# Substitutions in an antibody Fv against Mycobacterium tuberculosis glutamyl-tRNA synthetase

Target, glutamyl-tRNA synthetase from Mycobacterium tuberculosis (possibly a single domain): MQTRIVVLGDAWELLKFFNDDQYVIDPKAAAKELGPDGAAVLDAALAALTSVTDWTAPLIEAALKDALIEGLALKPRKAFSPIRVAATGTTVSPPLFESLELLGRDRSMQRLRAARQLVGHA

Starting Fv, numbered sequentially along each chain: VH: EVKLEESGGGLVQAGGSMKLSCVASGFEFSKSAMNWVRQSPEKGLEWVAEIGNKRFGGATHYAESVKGRFSISRDDSRSTVYLQMNNLRAEDTGIYYCTRYIMKKNLFFQYWGQGTSVTVSS VL: DIVLTQSPASLAVSPGQRATISCRPSESVTEDYYYYLNWFQQKPGQPPKLLIYAASKLYSGVPARFTGSGSGTDFSLNIHPMEEDDIAMYFCQQLVDYPDTFGGGTKLEIK

Co-folded model of the target and the binder:
């Protein structure tokens, strides 16, 4: 009983960002990841994802890696952390590209734009 | 088909300067991030610097051991990446490789030149 | 920096036997269930040559006797059966975070 309850609680904490009412950007994660370097990542990500018409994890991954790793010469951890915070609210999440696919294009892009505005306001 | 050819190495006194070149062919150079990696008997393989493509601002990144002394640059019209090395030290001695890697879902490529030897005498 | 500790520093293996090389990162090299851990072979006077990427995926043209395995902070390269052509230095590399780092290398010889 208690073990299953703990497992369900852990799953809820990882997955609640799919519900817009439960989605919140953690202030510590934002402070860490949504500075000037995070702004550059989010700008490049928004531009690259605009061209992705078939919103699937493989195509999302390809677009982001091309823009961030080839384009900005970033390593994966630095490239994807700002996007993870924007999309999921935290630095620990389910797999990023699958999460973006499941959120759908409109919610994903809206969250990335909103996070980008948080950096611009600071 | 990918070819990376380094040049410009040689003997230099500590405190001196040297500029390495790497001419690339067989891929779309202007869209690619480019790297320098060096190798010495004492320190082994050590990443030195990386430059992103100019479409995304030509971002540069440096190993802490060379920051402030080395400068990476590129000339896309000549498909060439450069490493300007200033205030050279004995520990900068090694073989300098120009490298490129590509990360895609289910695929990874990393290409290396033959290297150019740099010897910093004390 | 993510330090990659390779062991052993040198290894001698009889032809036809198994060679096992360990790589232990000081922190996780995993991001989004992808292992940013590669293995390279280097023969004298040559640049490194990619063998294994994503911890366990065989690079094109590399013989199937090379096998990569592991997760988290414990990775290994296995060579079985060992052949004379496999005499070389072997390095692991991580590309998950700055700076890119390599293991110290393992010298593999015929016993």

All structures and binding changes here are computed predictions, not measurements.

## Heavy-chain K31A/I51V/F56I

The likely effect of heavy-chain K31A/I51V/F56I is that binding gets neither stronger nor weaker. In CDR-H2, F56 lies against target A44, A67, G71 and L72, of which isoleucine keeps only L72. The other substitutions remove marginal contacts. Heavy-chain A33 loses target E70 and A73, but new packing, including heavy-chain R55 against target G71, may compensate. The starting design remains the incumbent.

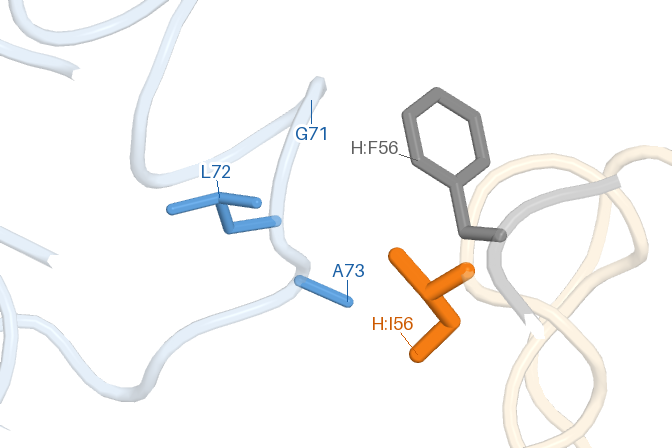
Heavy-chain F56I near target G71, L72 and A73, with the old binder overlaid on the new pose, the old side chain gray, the new one orange and target residues blue. Dashes in these pictures mark polar contacts in a single prediction; only those that persist from model to model count as bonds in the text.

## Heavy-chain K31G with light-chain D32L/D97Y

The short version for heavy-chain K31G with light-chain D32L/D97Y: likely far worse binding. In CDR-L1, D32 forms a salt bridge with target R84, rests on P95 and hydrogen-bonds to the L96 backbone. Leucine instead meets target L14, V92 and S93 in a shifted pose. Light-chain D97Y also gives up a salt bridge to target K78. Heavy-chain position 31 stays peripheral, so the lost acids are the likelier cause.

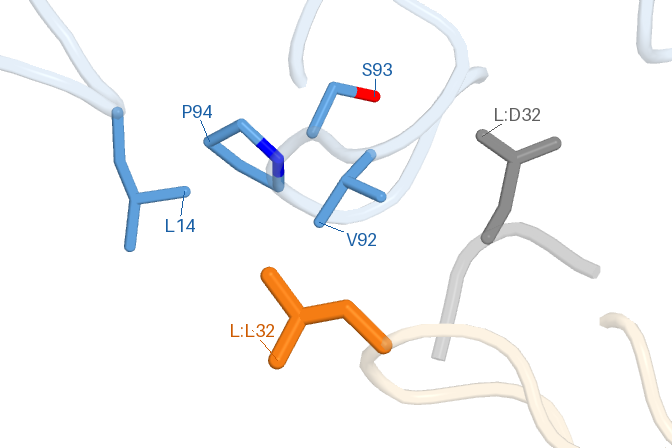
Light-chain D32L near target L14, V92, S93 and P94, with the old binder overlaid on the new pose.

## Light-chain L95A

With light-chain L95A applied, binding is predicted to be maintained. This CDR-L3 position only grazes target K75 and P76 with either side chain, so there seems little to lose. Elsewhere, heavy-chain A33 lets go of target E70 and A73, while heavy-chain K104 and M103 pick them up.

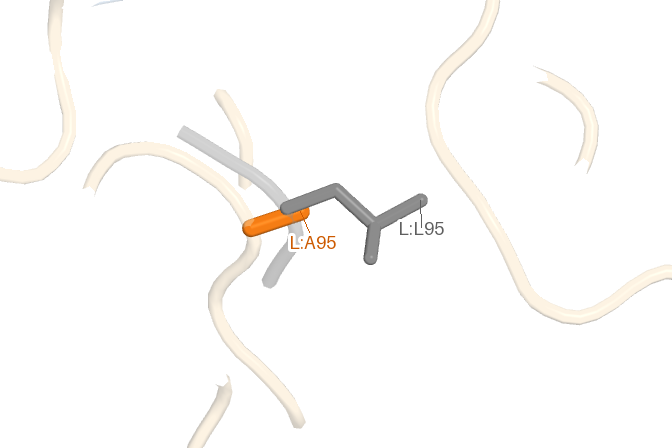
Light-chain L95A, with no target residue close enough to be drawn.

## Heavy-chain A33Y/R100E with light-chain D97N

Our model suggests that heavy-chain A33Y/R100E with light-chain D97N greatly hinders recognition of the target. Target E70 loses its hydrogen bond from the heavy-chain A33 backbone and its salt bridge with R100 in CDR-H3, where the new glutamate may repel it. Light-chain N97 stays against target R77 but lacks the salt bridge to K78. The pose shifts, and no single substitution can be assigned the loss.

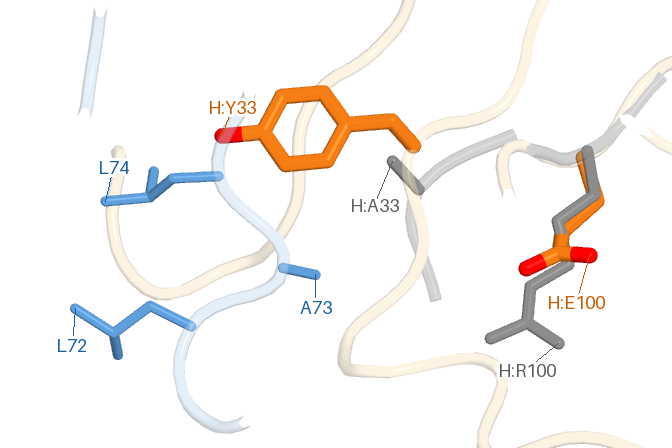
Heavy-chain A33Y/R100E near target L72, A73 and L74, with the old binder overlaid on the new pose.

## Heavy-chain F56I/K105L with light-chain Y33M

The predicted binding verdict for heavy-chain F56I/K105L with light-chain Y33M is steady. Heavy-chain I56 covers a smaller patch, target G71 and L72, and L105 in CDR-H3 gives up the lysine's contact with target E61. Light-chain M33 rests on target P95 as the tyrosine does, suggesting that this contact needs no aromatic ring.

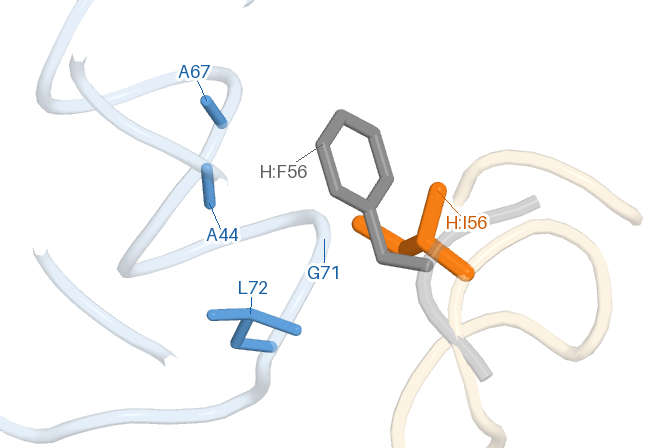
Heavy-chain F56I with target A44, A67, G71 and L72.

## Heavy-chain E50M

The way I read the prediction, heavy-chain E50M is a non-event for binding. Methionine keeps this CDR-H2 position against target A73 but drops the salt bridge to K75. Light-chain D100 also pairs with that lysine, which may make the glutamate redundant.

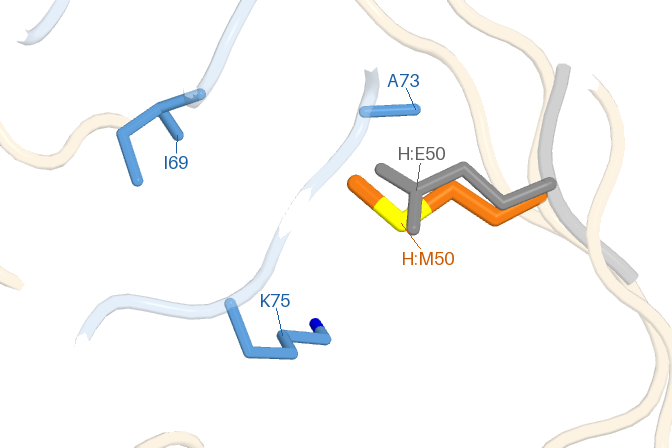
Heavy-chain E50M with target I69, A73 and K75.

## Heavy-chain F56Y with light-chain T30Y/D32M

The likely effect of heavy-chain F56Y with light-chain T30Y/D32M is that binding gets weaker. Heavy-chain Y56 retains target A67 and G71, and light-chain Y30 keeps its backbone hydrogen bond to target R77. Light-chain M32, however, trades polar bonds to target R84 and L96 for packing against F80, L96 and F97. That trade is a plausible cause, although heavy-chain R100 also loses its salt bridge to target E70.

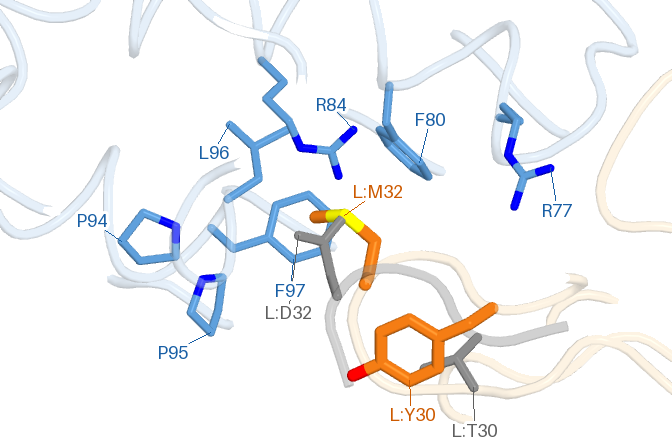
Light-chain T30Y/D32M with target R77, F80, R84 and P94 through F97.

## Heavy-chain F56M with light-chain Y98T/D100L

The short version for heavy-chain F56M with light-chain Y98T/D100L: likely no change. The pose shifts, placing the methionine against target D37, A40, L72 and L74. In CDR-L3, T98 gives up the tyrosine's hold on target A73 through K75, and L100 touches target K75 without a salt bridge. New contacts from heavy-chain N53 and R55 to target L72 may offset these losses.

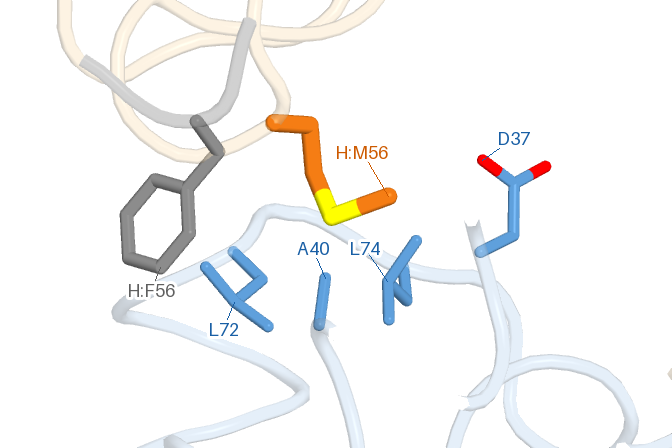
Heavy-chain F56M near target D37, A40, L72 and L74, with the old binder overlaid on the new pose.

## Heavy-chain R100Q

With heavy-chain R100Q applied, binding is expected to hold. Glutamine only brushes target E70, so the salt bridge disappears, as does the heavy-chain A33 hydrogen bond to that residue. These bonds appear dispensable, and their loss alone probably does not explain the earlier variant containing R100E.

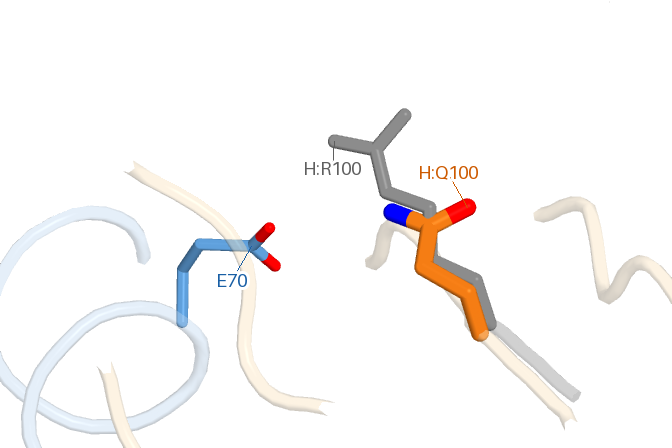
Heavy-chain R100Q with target E70.

## Light-chain D32L

Our model suggests that light-chain D32L alone hinders recognition of the target. Leucine finds nonpolar partners in target F80, L96 and F97, but these apparently cannot repay the lost salt bridge to R84 and hydrogen bond to the L96 backbone. The predicted drop is smaller than in the earlier combination containing D32L, suggesting that its companions add to the damage there.

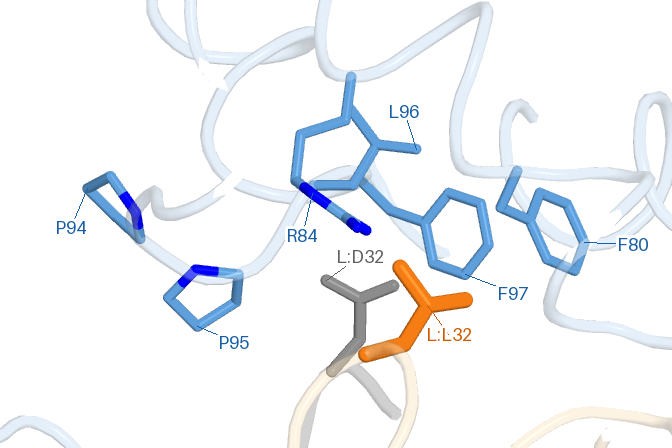
Light-chain D32L with target F80, R84 and P94 through F97.

## Heavy-chain F56W/I102K with light-chain E31A

For heavy-chain F56W/I102K with light-chain E31A, the computed binding verdict is steady. Tryptophan extends to target A47 and A48 and hydrogen-bonds to D66, while heavy-chain position 102 makes no lasting contact either way. Light-chain A31 loses the glutamate's salt bridges to target R77 and R84. Either those are worth little, or the larger ring compensates.

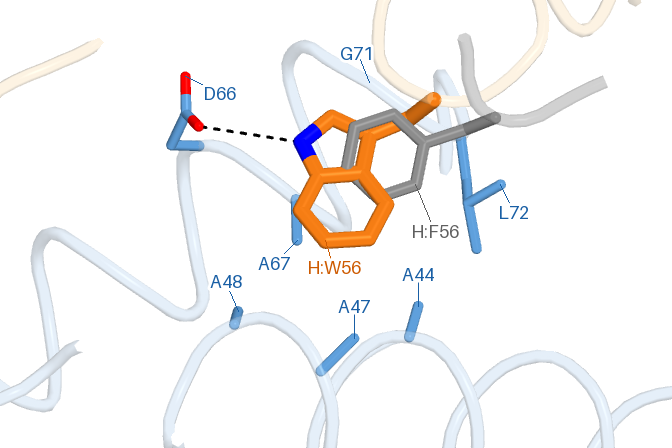
Heavy-chain F56W with target A44, A47, A48, D66, A67, G71 and L72.

## Light-chain S28W

As I see it, light-chain S28W is a predicted non-event for binding. This CDR-L1 residue hydrogen-bonds to target R77 through its own backbone, which tryptophan does too, and the ring adds no contact. The starting design is still the incumbent.

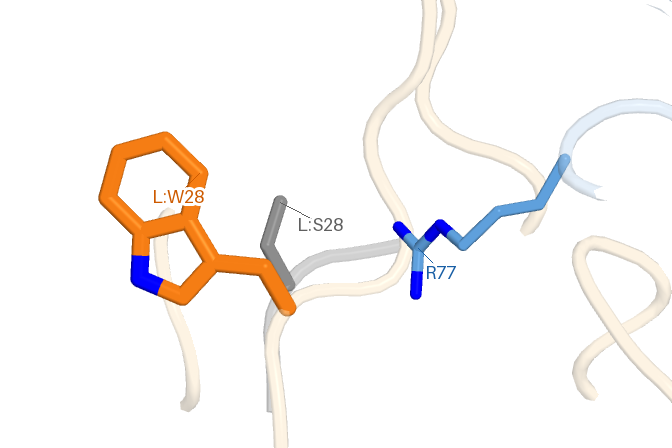
Light-chain S28W with target R77.

## Light-chain E31I

The likely effect of light-chain E31I is that binding gets stronger. Salt bridges from CDR-L1 to target R77 and R84 give way to packing against P76 and R77. Light-chain D97 gains a salt bridge to target R77, although light-chain T30 loses its hydrogen bond there. A proline ring and an arginine's aliphatic stem plausibly suit isoleucine, while other binder acids satisfy the charges. This variant becomes the incumbent.

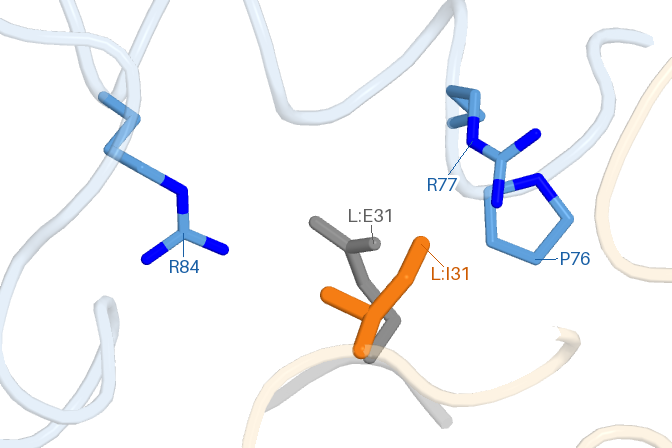
Light-chain E31I with target P76, R77 and R84.

## Heavy-chain K31Q/G52E with light-chain D100Y

The short version for heavy-chain K31Q/G52E with light-chain D100Y: likely far worse binding. The variant cannot be placed reliably on the target, so there are no new contacts to interpret. In the incumbent, heavy-chain G52 skims target E70, G71 and A73, where glutamate could bring crowding and repulsion. Light-chain D100Y also removes an acid paired with target K75. Both explanations are conjecture.

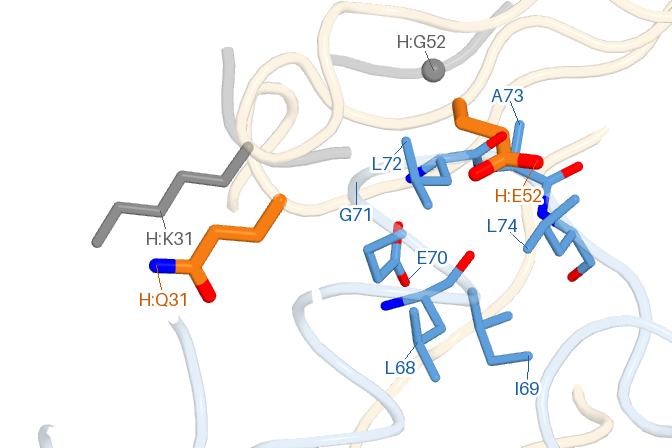
Heavy-chain K31Q/G52E near target L68 through L74, with the variant overlaid on the earlier design's pose.

## Heavy-chain N53I/N106D with light-chain Y98T

With heavy-chain N53I/N106D and light-chain Y98T applied, binding is predicted to be enhanced. In CDR-H2, I53 keeps the asparagine's packing and backbone hydrogen bond with target G71, and position 106 in CDR-H3 has no stable contact before or after. Light-chain T98 exchanges contacts with target A73 through K75 for a backbone hydrogen bond to K78. The contacts do not clearly explain the gain, and Y98T also appears in an earlier neutral variant. All three substitutions join light-chain E31I in the new incumbent.

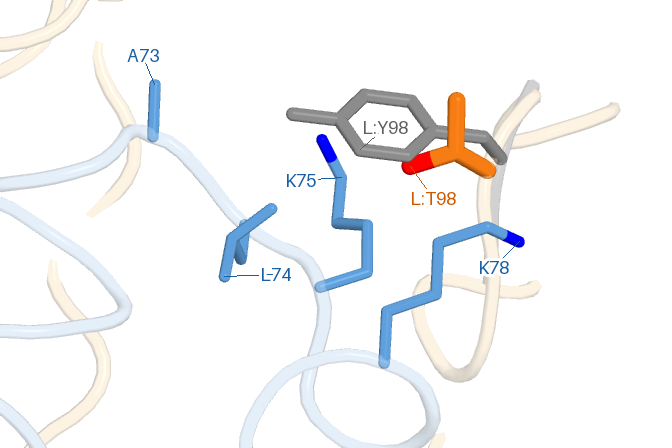
Light-chain Y98T with target A73, L74, K75 and K78.

## Heavy-chain F56M/Y101D with light-chain Y33R

Our model suggests that heavy-chain F56M/Y101D with light-chain Y33R severely hinders recognition of the target. In CDR-H3, D101 replaces packing against target K75 with a salt bridge, and light-chain R33 leaves target P95 to pair with E61. The pose shifts, heavy-chain position 56 moves from target A67 and G71 to A40, L72 and L74, and heavy-chain A33 loses its contacts. Since an earlier variant tolerates F56M, the replaced tyrosines are the likelier cause, though neither is tested alone.

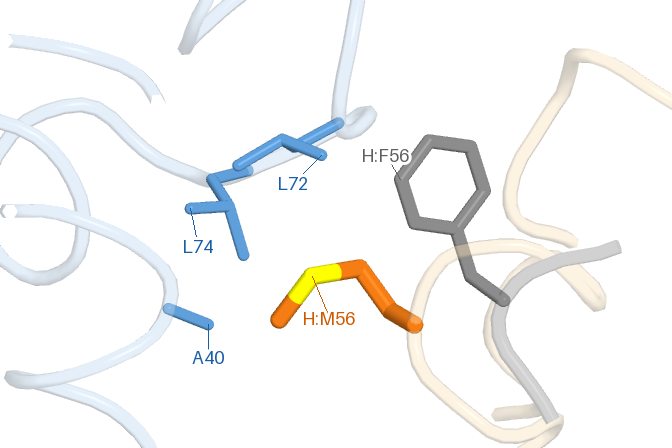
Heavy-chain F56M near target A40, L72 and L74, with the old binder overlaid on the new pose.

## Light-chain D32E

The modelled binding verdict for light-chain D32E is worsened. Glutamate keeps the salt bridge to target R84, the contact with P95 and the hydrogen bond to L96, so the contacts do not explain the result. Its extra methylene may strain the geometry or cost more flexibility on binding. The incumbent keeps aspartate.

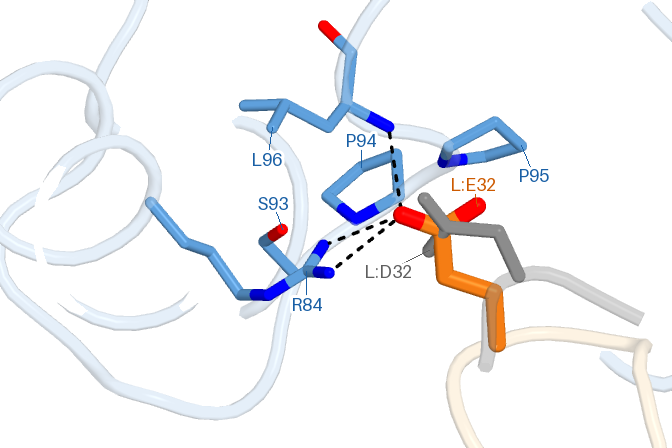
Light-chain D32E with target R84 and S93 through L96.

## Heavy-chain N53I/N106D with light-chain E31I/Y98T

The best design overall carries these four substitutions, has a confidently modelled interface and is predicted to bind better than the start.

Final sequence: VH: EVKLEESGGGLVQAGGSMKLSCVASGFEFSKSAMNWVRQSPEKGLEWVAEIGIKRFGGATHYAESVKGRFSISRDDSRSTVYLQMNNLRAEDTGIYYCTRYIMKKDLFFQYWGQGTSVTVSS VL: DIVLTQSPASLAVSPGQRATISCRPSESVTIDYYYYLNWFQQKPGQPPKLLIYAASKLYSGVPARFTGSGSGTDFSLNIHPMEEDDIAMYFCQQLVDTPDTFGGGTKLEIK

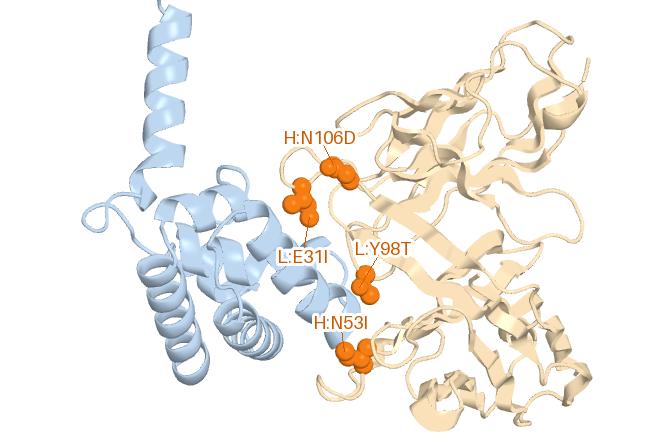
The whole final complex, with the target pale blue, the binder pale orange and side chains that differ from the start as orange spheres.

## What the predictions favor

The clearest preferences sit side by side in CDR-L1. Light-chain position 32 favors aspartate, facing target R84 and the L96 backbone, and every variant replacing it fares worse. Light-chain position 31 favors nonpolar isoleucine over glutamate against target P76 and R77. Light-chain E27, D97 and D100 and heavy-chain E50 supply acids for the basic stretch of target K75, R77 and K78, although individual salt bridges can be spared.

On the heavy chain, the favored design keeps small residues at A33 and G52 near target E70 through A73, and tyrosine at position 101 against target K75. Evidence for these comes only from combined substitutions, as does the benefit of heavy-chain N53I/N106D with light-chain Y98T. Heavy-chain position 56 accepts several hydrophobic side chains in combination, while heavy-chain 50 and 100 and light-chain 28 and 95 each tolerate the single substitution tried.

The predictions argue against replacing light-chain D32, even conservatively. More tentatively, they discourage adding bulk or negative charge near target E70 and trading the packing of heavy-chain Y101 and light-chain Y33 for new salt bridges.